Engineer: The target is a DUF1858 domain-containing protein from Bacillota: MTVTKQSVIGDVLDYNVDTAEFFFAIGMHCLGCPASRGETIEEACAVHGTDADELVAKINEFLAAKAAGKN

The starting nanobody, numbered sequentially along its chain, is: QVQLVETGGGLVQAGGSLRLSCAASGRSFSLLSMAWFRQAPGTEREFVALISLGGRTNYADSVKGRFVISRDNDKNMAYLQMNSLKSEDTAIYYCGAADYIYNIYRVTESDIDYWGQGTQVTVSS

This is the structural model for those sequences.
Amino acid sequence: MTVTKQSVIGDVLDYNVDTAEFFFAIGMHCLGCPASRGETIEEACAVHGTDADELVAKINEFLAAKAAGKN
Amino acid sequence: QVQLVETGGGLVQAGGSLRLSCAASGRSFSLLSMAWFRQAPGTEREFVALISLGGRTNYADSVKGRFVISRDNDKNMAYLQMNSLKSEDTAIYYCGAADYIYNIYRVTESDIDYWGQGTQVTVSS
């Protein structure tokens, strides 16, 4: 999976639950509730005042390492 | 690039307390996992404590219940509160940062992307 600013947080979490660390890091408090799961990365970053491009880059770097077998 | 600077080291009596600070600069601190390692003479750096970017923590068995790691993202700081210090805690303490820690229950030196210069902690008996 390659994540973009338009990716929905619930879909990203369902793909790999360890991505939750990135959403907690930007200040999200509840990742299991319908409002959080339905937000795009761009929307969540705007609410929390963080750089969506930076967050997407870090998530994609993590997912690429996982696909290469890094544990 | 991330620069890390440790402060708060020094000489302390056994049973005493000391608080180490790590100031970070260069990148978004909230998106880094922060760790403390230590190195006594003649040994390799050993893991002490981790606080992940998401706020999860883990500790080496030798320090559990005595040391507390924390972070302040507004100030770009990580802290290590060291209580009930023992002579075996004597070491150079290093602040480390990683873009991601893949297993918080097994953290090694190779997981760390950025290192500070270290601060000496000496526990006298």
């Amino acid at each position: 999976m390659t994540v973009t600013k338009q990716s929905v947080i619930g879909d990203v979490l369902d793909y790999n639950v360890d991505t939750a660390e990135f959403f907690f890091a930007i200040g999200m408090h509840c990742l299991g509730c319908p409002a959080s799961r339905g937000e795009t990365i761009e929307e969540a970053c705007a609410v929390h005042g963080t750089d969506a491009d930076e967050l997407v880059a870090k998530i994609n770097e993590f997912l690429a390492a996982k696909a290469a077998g890094k544990n | 690039q991330v620069q890390l600077v440790e402060t708060g080291g020094g000489l302390v009596q056994a049973g005493g307390s000391l608080r180490l600070s790590c100031a970070a600069s260069g990148r978004s601190f909230s998106l880094l996992s922060m760790a403390w390692f230590r190195q006594a003479p003649g040994t390799e750096r050993e893991f002490v404590a981790l606080i992940s970017l998401g706020g999860r923590t883990n500790y080496a068995d030798s320090v559990k219940g005595r040391f507390v790691i924390s972070r302040d993202n507004d100030k770009n700081m990580a802290y290590l509160q060291m209580n009930s210090l023992k002579s075996e805690d004597t070491a150079i303490y290093y602040c480390g940062a990683a873009d991601y820690i893949y297993n918080i229950y097994r953290v090694t030196e190779s997981d760390i992307d950025y290192w500070g210069q270290g601060t000496q902690v000496t526990v006298s008996s």

Analyst: All structures and binding outcomes here are predicted from modelled complexes, not measured.

Engineer: What does p.Leu53Glu do in the binder's CDR2?

Analyst: The mutant underperforms the starting design in silico, so Leu53 stays. Leucine rests against the target's Glu21, Phe22 and Ala25, whereas the mutant cannot be placed reliably. A negative charge probably suits neither the nonpolar surface nor the neighbouring glutamate.

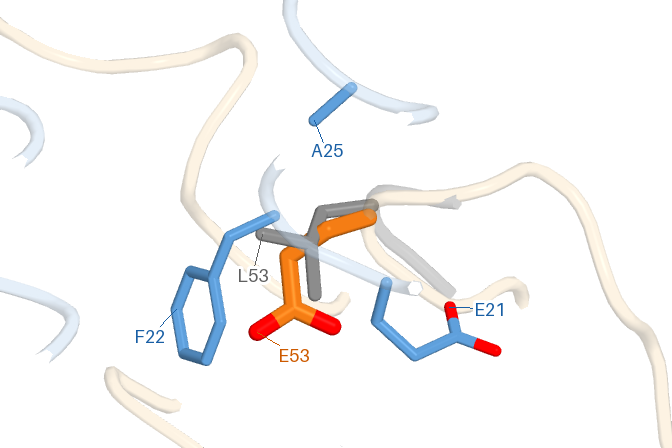
The binder's p.Leu53Glu change, with the old side chain gray, the new one orange, and target Glu21, Phe22 and Ala25 blue. In every panel, a dashed line is a polar contact in that particular model; the text goes by what most predictions agree on, which may be fewer bonds.

Engineer: How about p.Ser30Lys in CDR1?

Analyst: It is predicted to boost binding and becomes the incumbent. Serine only grazes target Ala25, while lysine lies against target Thr50 and hydrogen-bonds to it. The longer side chain seems to reach a partner that serine cannot.

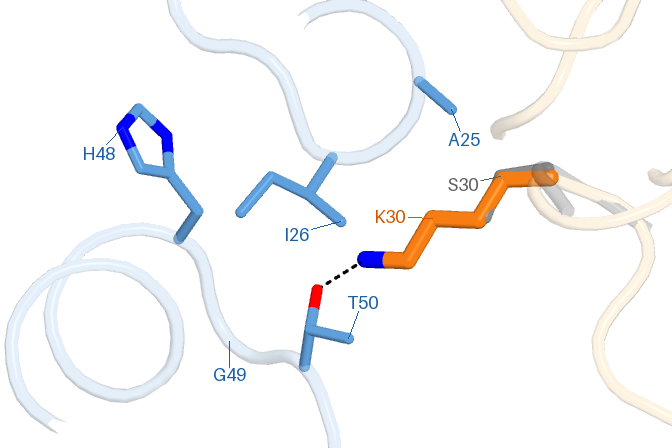
The p.Ser30Lys change with target Ala25, Ile26, His48, Gly49 and Thr50.

Engineer: And p.Tyr102Leu in CDR3?

Analyst: The modelled interaction is essentially unchanged, and the incumbent keeps tyrosine. Its ring contacts the target's Phe62, Ala65, Lys70 and Asn71. Leucine retains the first two and trades the others for target Lys66, including a backbone hydrogen bond. Elsewhere, binder Tyr100 gains contact with target Ala65, but binder Asp99 approaches the similarly charged target Glu61. These shifts may cancel out.

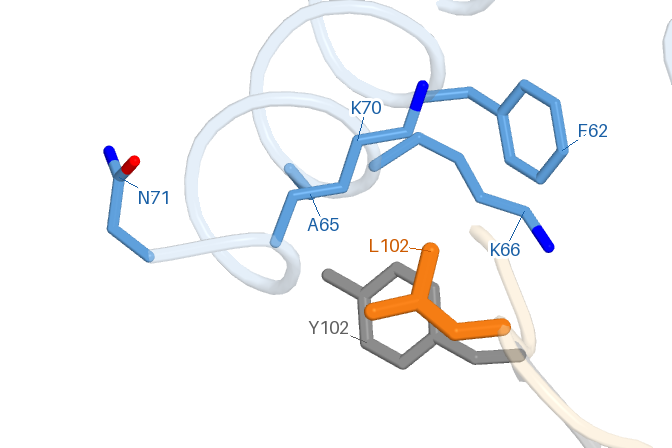
The p.Tyr102Leu change beside target Phe62, Ala65, Lys66, Lys70 and Asn71.

Engineer: What happens next door with p.Asn103Thr?

Analyst: This mutant is less likely to bind, by the model, so Asn103 remains. Either side chain merely brushes target Asn71, and binder Asp99 even gains a backbone hydrogen bond to target Lys58. The contacts don't explain the decline.

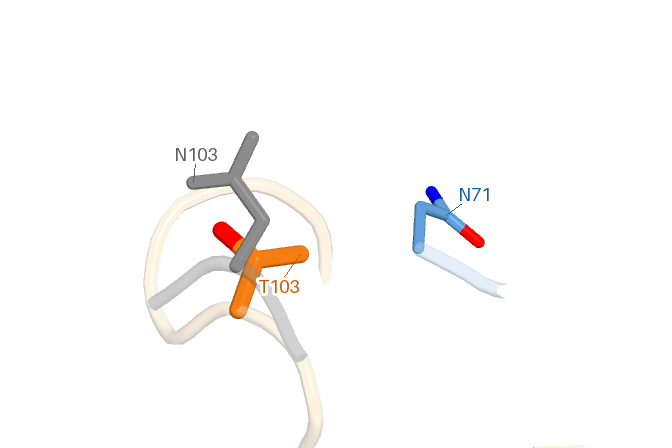
The p.Asn103Thr change near target Asn71.

Engineer: How does p.Tyr102His fare?

Analyst: The modelled interaction gets weaker, and the incumbent stands. Tyrosine's contacts with target Phe62, Ala65, Lys70 and Asn71 give way to an uncertain binding geometry. Since leucine is tolerated, hydrophobic character probably matters more here than having a ring, and histidine may be too polar.

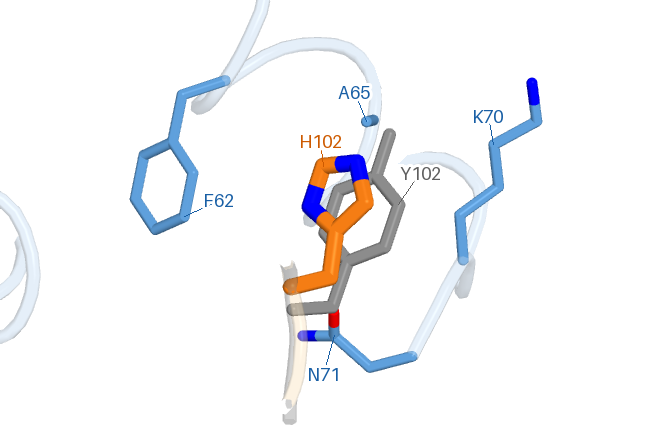
The p.Tyr102His change with target Phe62, Ala65, Lys70 and Asn71.

Engineer: Back in CDR1, what about p.Ser28Thr?

Analyst: It outperforms the incumbent in silico and is carried forward alongside Lys30. Both serine and threonine hydrogen-bond to target Glu54, and binder Lys30 now also touches target Ile26. Threonine's extra methyl may steady the loop while preserving the hydroxyl.

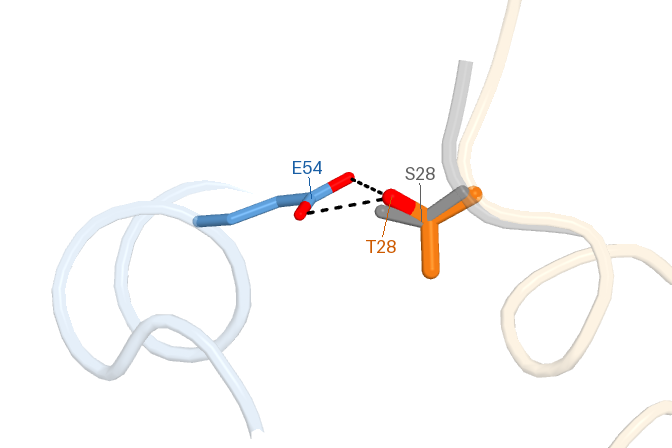
The p.Ser28Thr change beside target Glu54.

Engineer: What comes of p.Tyr102Asp?

Analyst: It is predicted to diminish binding sharply and is dropped. In the incumbent, tyrosine spans target Phe62, Ala65, Lys66, Lys70 and Asn71; with aspartate, no dependable arrangement emerges. Despite the nearby lysines, a short, charged side chain seems a poor cover for phenylalanine and alanine, extending the trend seen with histidine.

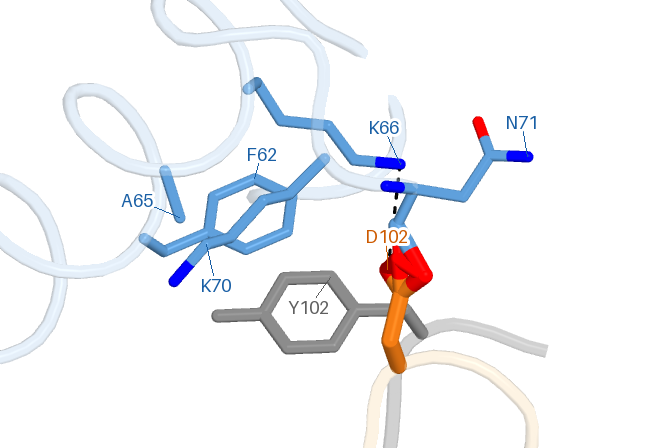
The p.Tyr102Asp change among target Phe62, Ala65, Lys66, Lys70 and Asn71.

Engineer: And p.Leu31Phe in CDR1?

Analyst: It performs about level with the incumbent in silico, so Leu31 is retained. Leucine contacts target Glu54 and Lys58, with a backbone hydrogen bond to the latter. Phenylalanine touches both, plus target Ala25, Ile26 and Leu55, but binder Lys30 loses a hydrogen bond to the backbone of target His48. That loss may offset the broader packing.

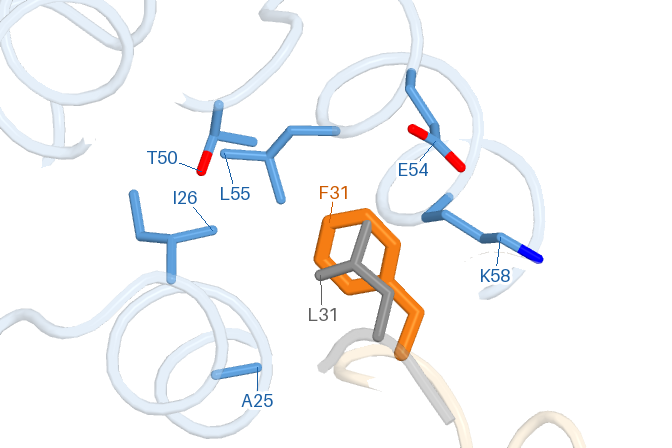
The p.Leu31Phe change with target Ala25, Ile26, Thr50, Glu54, Leu55 and Lys58.

Engineer: What about p.Leu31Pro at the same position?

Analyst: By the model, this mutant is far less likely to bind, and it is set aside. Leucine sits against target Glu54 and Lys58, but the proline version has no trustworthy placement. Proline restricts the backbone and lacks an amide hydrogen, so it may distort CDR1 as well as shorten the side chain's reach.

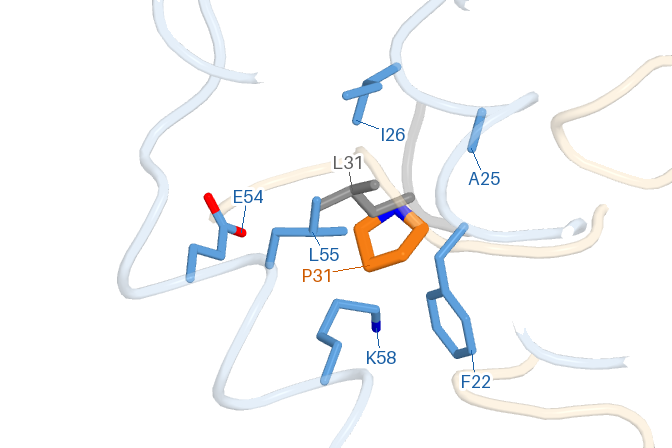
The p.Leu31Pro mutant laid onto the earlier design's pose, with target Phe22, Ala25, Ile26, Glu54, Leu55 and Lys58.

Engineer: How does p.Ser52His + p.Leu53Ile + p.Asp99Tyr do, across CDR2 and CDR3?

Analyst: It underperforms heavily in silico, and none of the changes is kept. In the incumbent, Ser52 hydrogen-bonds to target Glu21, Leu53 meets target Glu21, Phe22 and Ala25, and Asp99 forms a salt bridge with target Lys58. The mutant's contacts are too uncertain to read. Crowding, altered branching or the removed charge could each contribute, but no single change can be blamed.

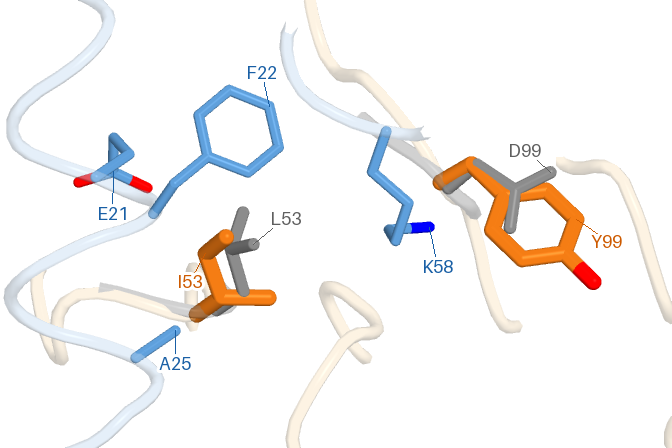
The p.Leu53Ile and p.Asp99Tyr changes laid onto the earlier design's pose, with target Glu21, Phe22, Ala25 and Lys58.

Engineer: What does p.Arg56Lys do in CDR2?

Analyst: Predicted binding holds roughly steady, and the incumbent keeps Arg56. Arginine makes a salt bridge with target Glu21, which lysine scarcely reaches. That suggests this particular bridge contributes little, perhaps because binder Ser52 also engages that glutamate.

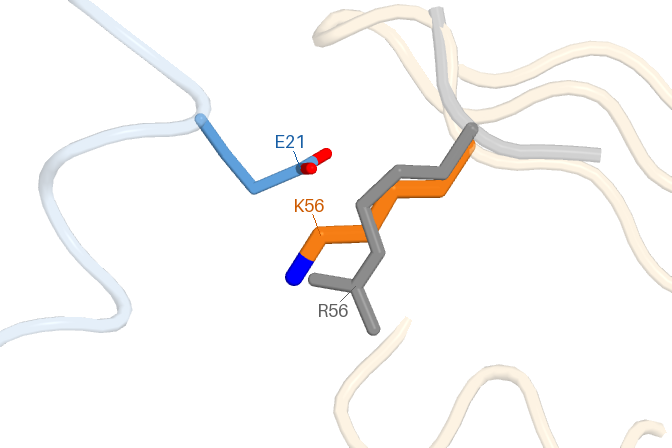
The p.Arg56Lys change near target Glu21.

Engineer: And p.Leu53Phe?

Analyst: The modelled interaction gets much weaker, so leucine stays. Its fit against target Glu21, Phe22 and Ala25 has no reliable counterpart in the mutant. With glutamate also disfavoured, this spot appears to need a suitable shape as well as nonpolar character, and a rigid ring may be too bulky against the helix.

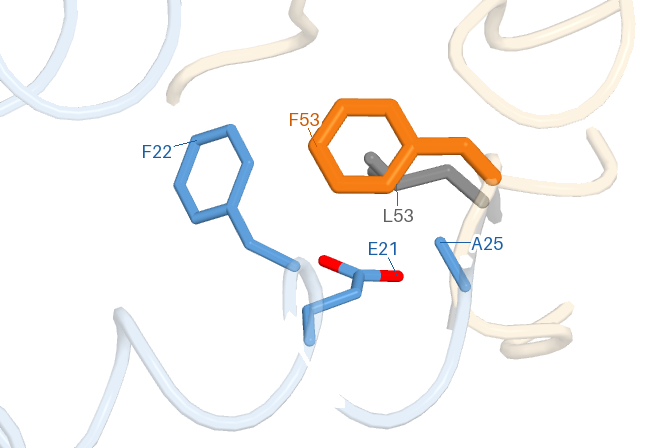
The p.Leu53Phe change beside target Glu21, Phe22 and Ala25.

Engineer: What is the result for p.Leu31Glu?

Analyst: It is predicted to diminish binding greatly and is not adopted. Leucine's contacts with target Glu54 and Lys58 give way to an unresolved complex. Glutamate could in principle pair with that lysine, but repulsion from target Glu54 and the cost of burying a charge probably dominate.

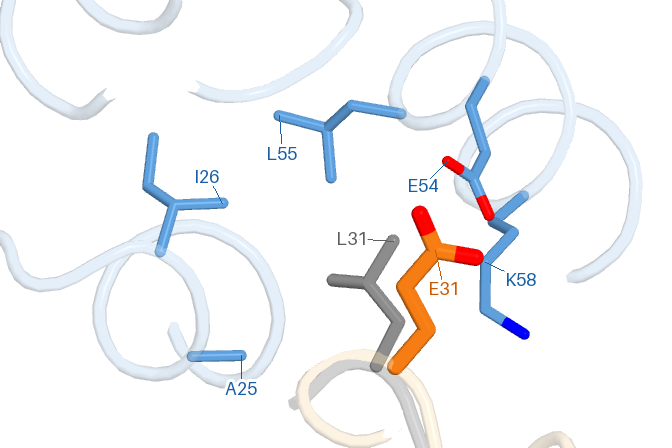
The p.Leu31Glu mutant laid onto the earlier design's pose, with target Ala25, Ile26, Glu54, Leu55 and Lys58.

Engineer: How about p.Leu31Ile?

Analyst: The mutant underperforms by a wide margin in silico, leaving the incumbent in place. Isoleucine matches leucine in size, yet the model no longer settles the binder convincingly against target Glu54 and Lys58. Leucine and the tolerated phenylalanine both branch farther from the backbone, so branching at the beta carbon may be the problem.

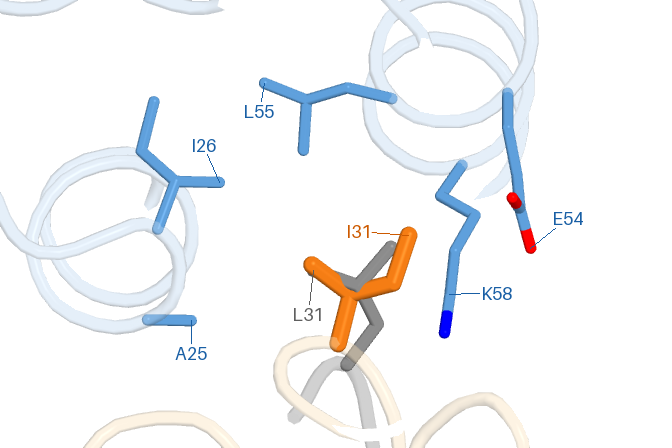
The p.Leu31Ile change with target Ala25, Ile26, Glu54, Leu55 and Lys58.

Engineer: In CDR3, what does p.Tyr100Phe do?

Analyst: The modelled interaction gets stronger, making this the new incumbent. Both rings lie against target Glu21, Phe22 and Phe62, but phenylalanine gives up tyrosine's hydrogen bond to the backbone of target Asp18. That bond may not repay the cost of stripping water from a hydroxyl in such nonpolar surroundings.

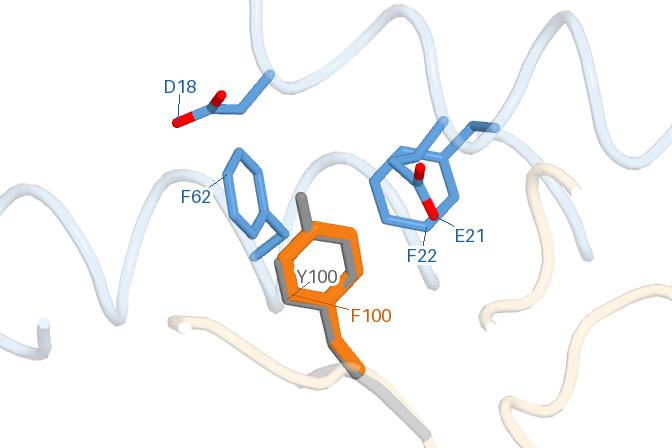
The p.Tyr100Phe change among target Asp18, Glu21, Phe22 and Phe62.

Engineer: And p.Thr28Leu in CDR1?

Analyst: It makes the nanobody less likely to bind, by the model, so Thr28 stays. Leucine touches target Glu54 but cannot reproduce threonine's hydrogen bond. Binder Lys30 loses its bond to the backbone of target His48 and its packing against target Thr50, while binder Leu31 shifts from target Glu54 to Leu55. A small hydroxyl-bearing residue appears to help align the loop.

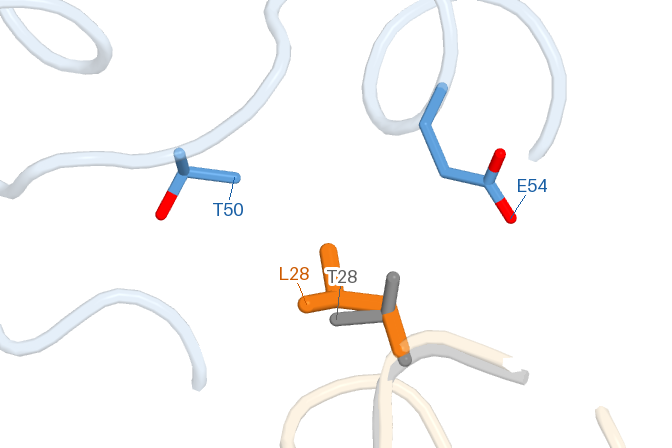
The p.Thr28Leu change near target Thr50 and Glu54.

Engineer: What happens with p.Arg27Gly + p.Leu53Met + p.Phe100Met, one change in each CDR?

Analyst: The mutant far outperforms the incumbent in silico and replaces it. Binder Arg27 sits near the positive charge of target Lys58, whereas glycine makes no lasting contact. Binder Met53 keeps leucine's contacts with target Glu21, Phe22 and Ala25 and adds Lys58. Binder Met100 retains target Phe22 and Phe62, exchanging Glu21 for Lys58 and Glu61.

Elsewhere, binder Asp99 swaps its salt bridge with target Lys58 for a backbone hydrogen bond, binder Leu31 loses its backbone bond to that lysine, and binder Lys30 leaves target Ile26. Reduced repulsion and flexible methionine packing plausibly outweigh these losses, though the credit cannot be divided among the changes.

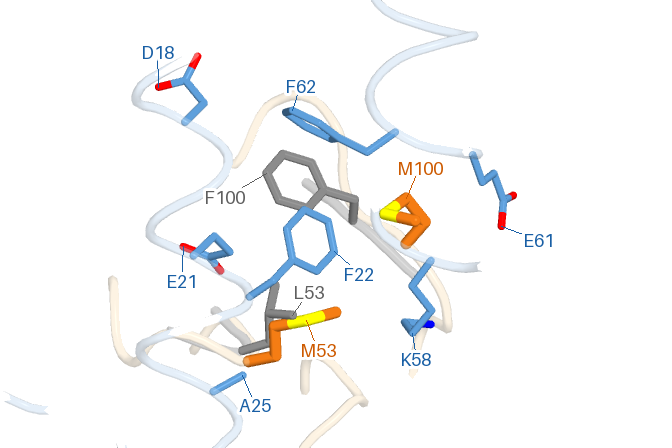
The p.Phe100Met and p.Leu53Met changes with target Asp18, Glu21, Phe22, Ala25, Lys58, Glu61 and Phe62.

Engineer: Which design is best overall?

Analyst: The one carrying p.Arg27Gly + p.Ser28Thr + p.Ser30Lys + p.Leu53Met + p.Tyr100Met. By the model, it is far more likely to bind than the starting nanobody, and its interface is predicted with confidence.

Its sequence is: QVQLVETGGGLVQAGGSLRLSCAASGGTFKLLSMAWFRQAPGTEREFVALISMGGRTNYADSVKGRFVISRDNDKNMAYLQMNSLKSEDTAIYYCGAADMIYNIYRVTESDIDYWGQGTQVTVSS

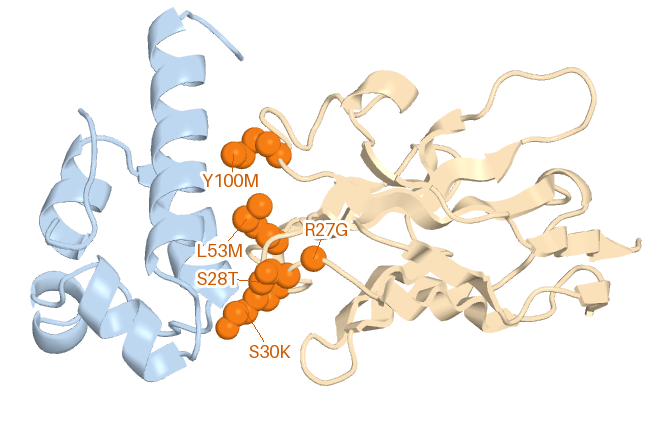
The whole final complex, with the target pale blue, the binder pale orange, and side chains that differ from the start as orange spheres.

Engineer: So what does this target want from a binder?

Analyst: The predictions favour nonpolar side chains over the target's helical surface around Phe22, Ala25, Phe62 and Ala65. The best design supplies methionines at binder positions 53 and 100, though their support comes only as a combination with Gly27. At 100, phenylalanine is preferred to tyrosine. Position 102 accepts tyrosine or leucine, and position 31, beside target Glu54 and Lys58, accepts leucine or phenylalanine.

Around that core, they favour hydrogen bonds: binder Thr28 to target Glu54, and binder Lys30 to target Thr50 and the His48 backbone. Binder Ser52 and the Gly54 backbone also hold target Glu21, although neither is tested alone, and asparagine is preferred to threonine at 103.

They argue against acidic residues at binder positions 31, 53 and 102, proline or isoleucine at 31, phenylalanine at 53, histidine at 102 and leucine at 28. A positive charge beside target Lys58 may also be worth avoiding.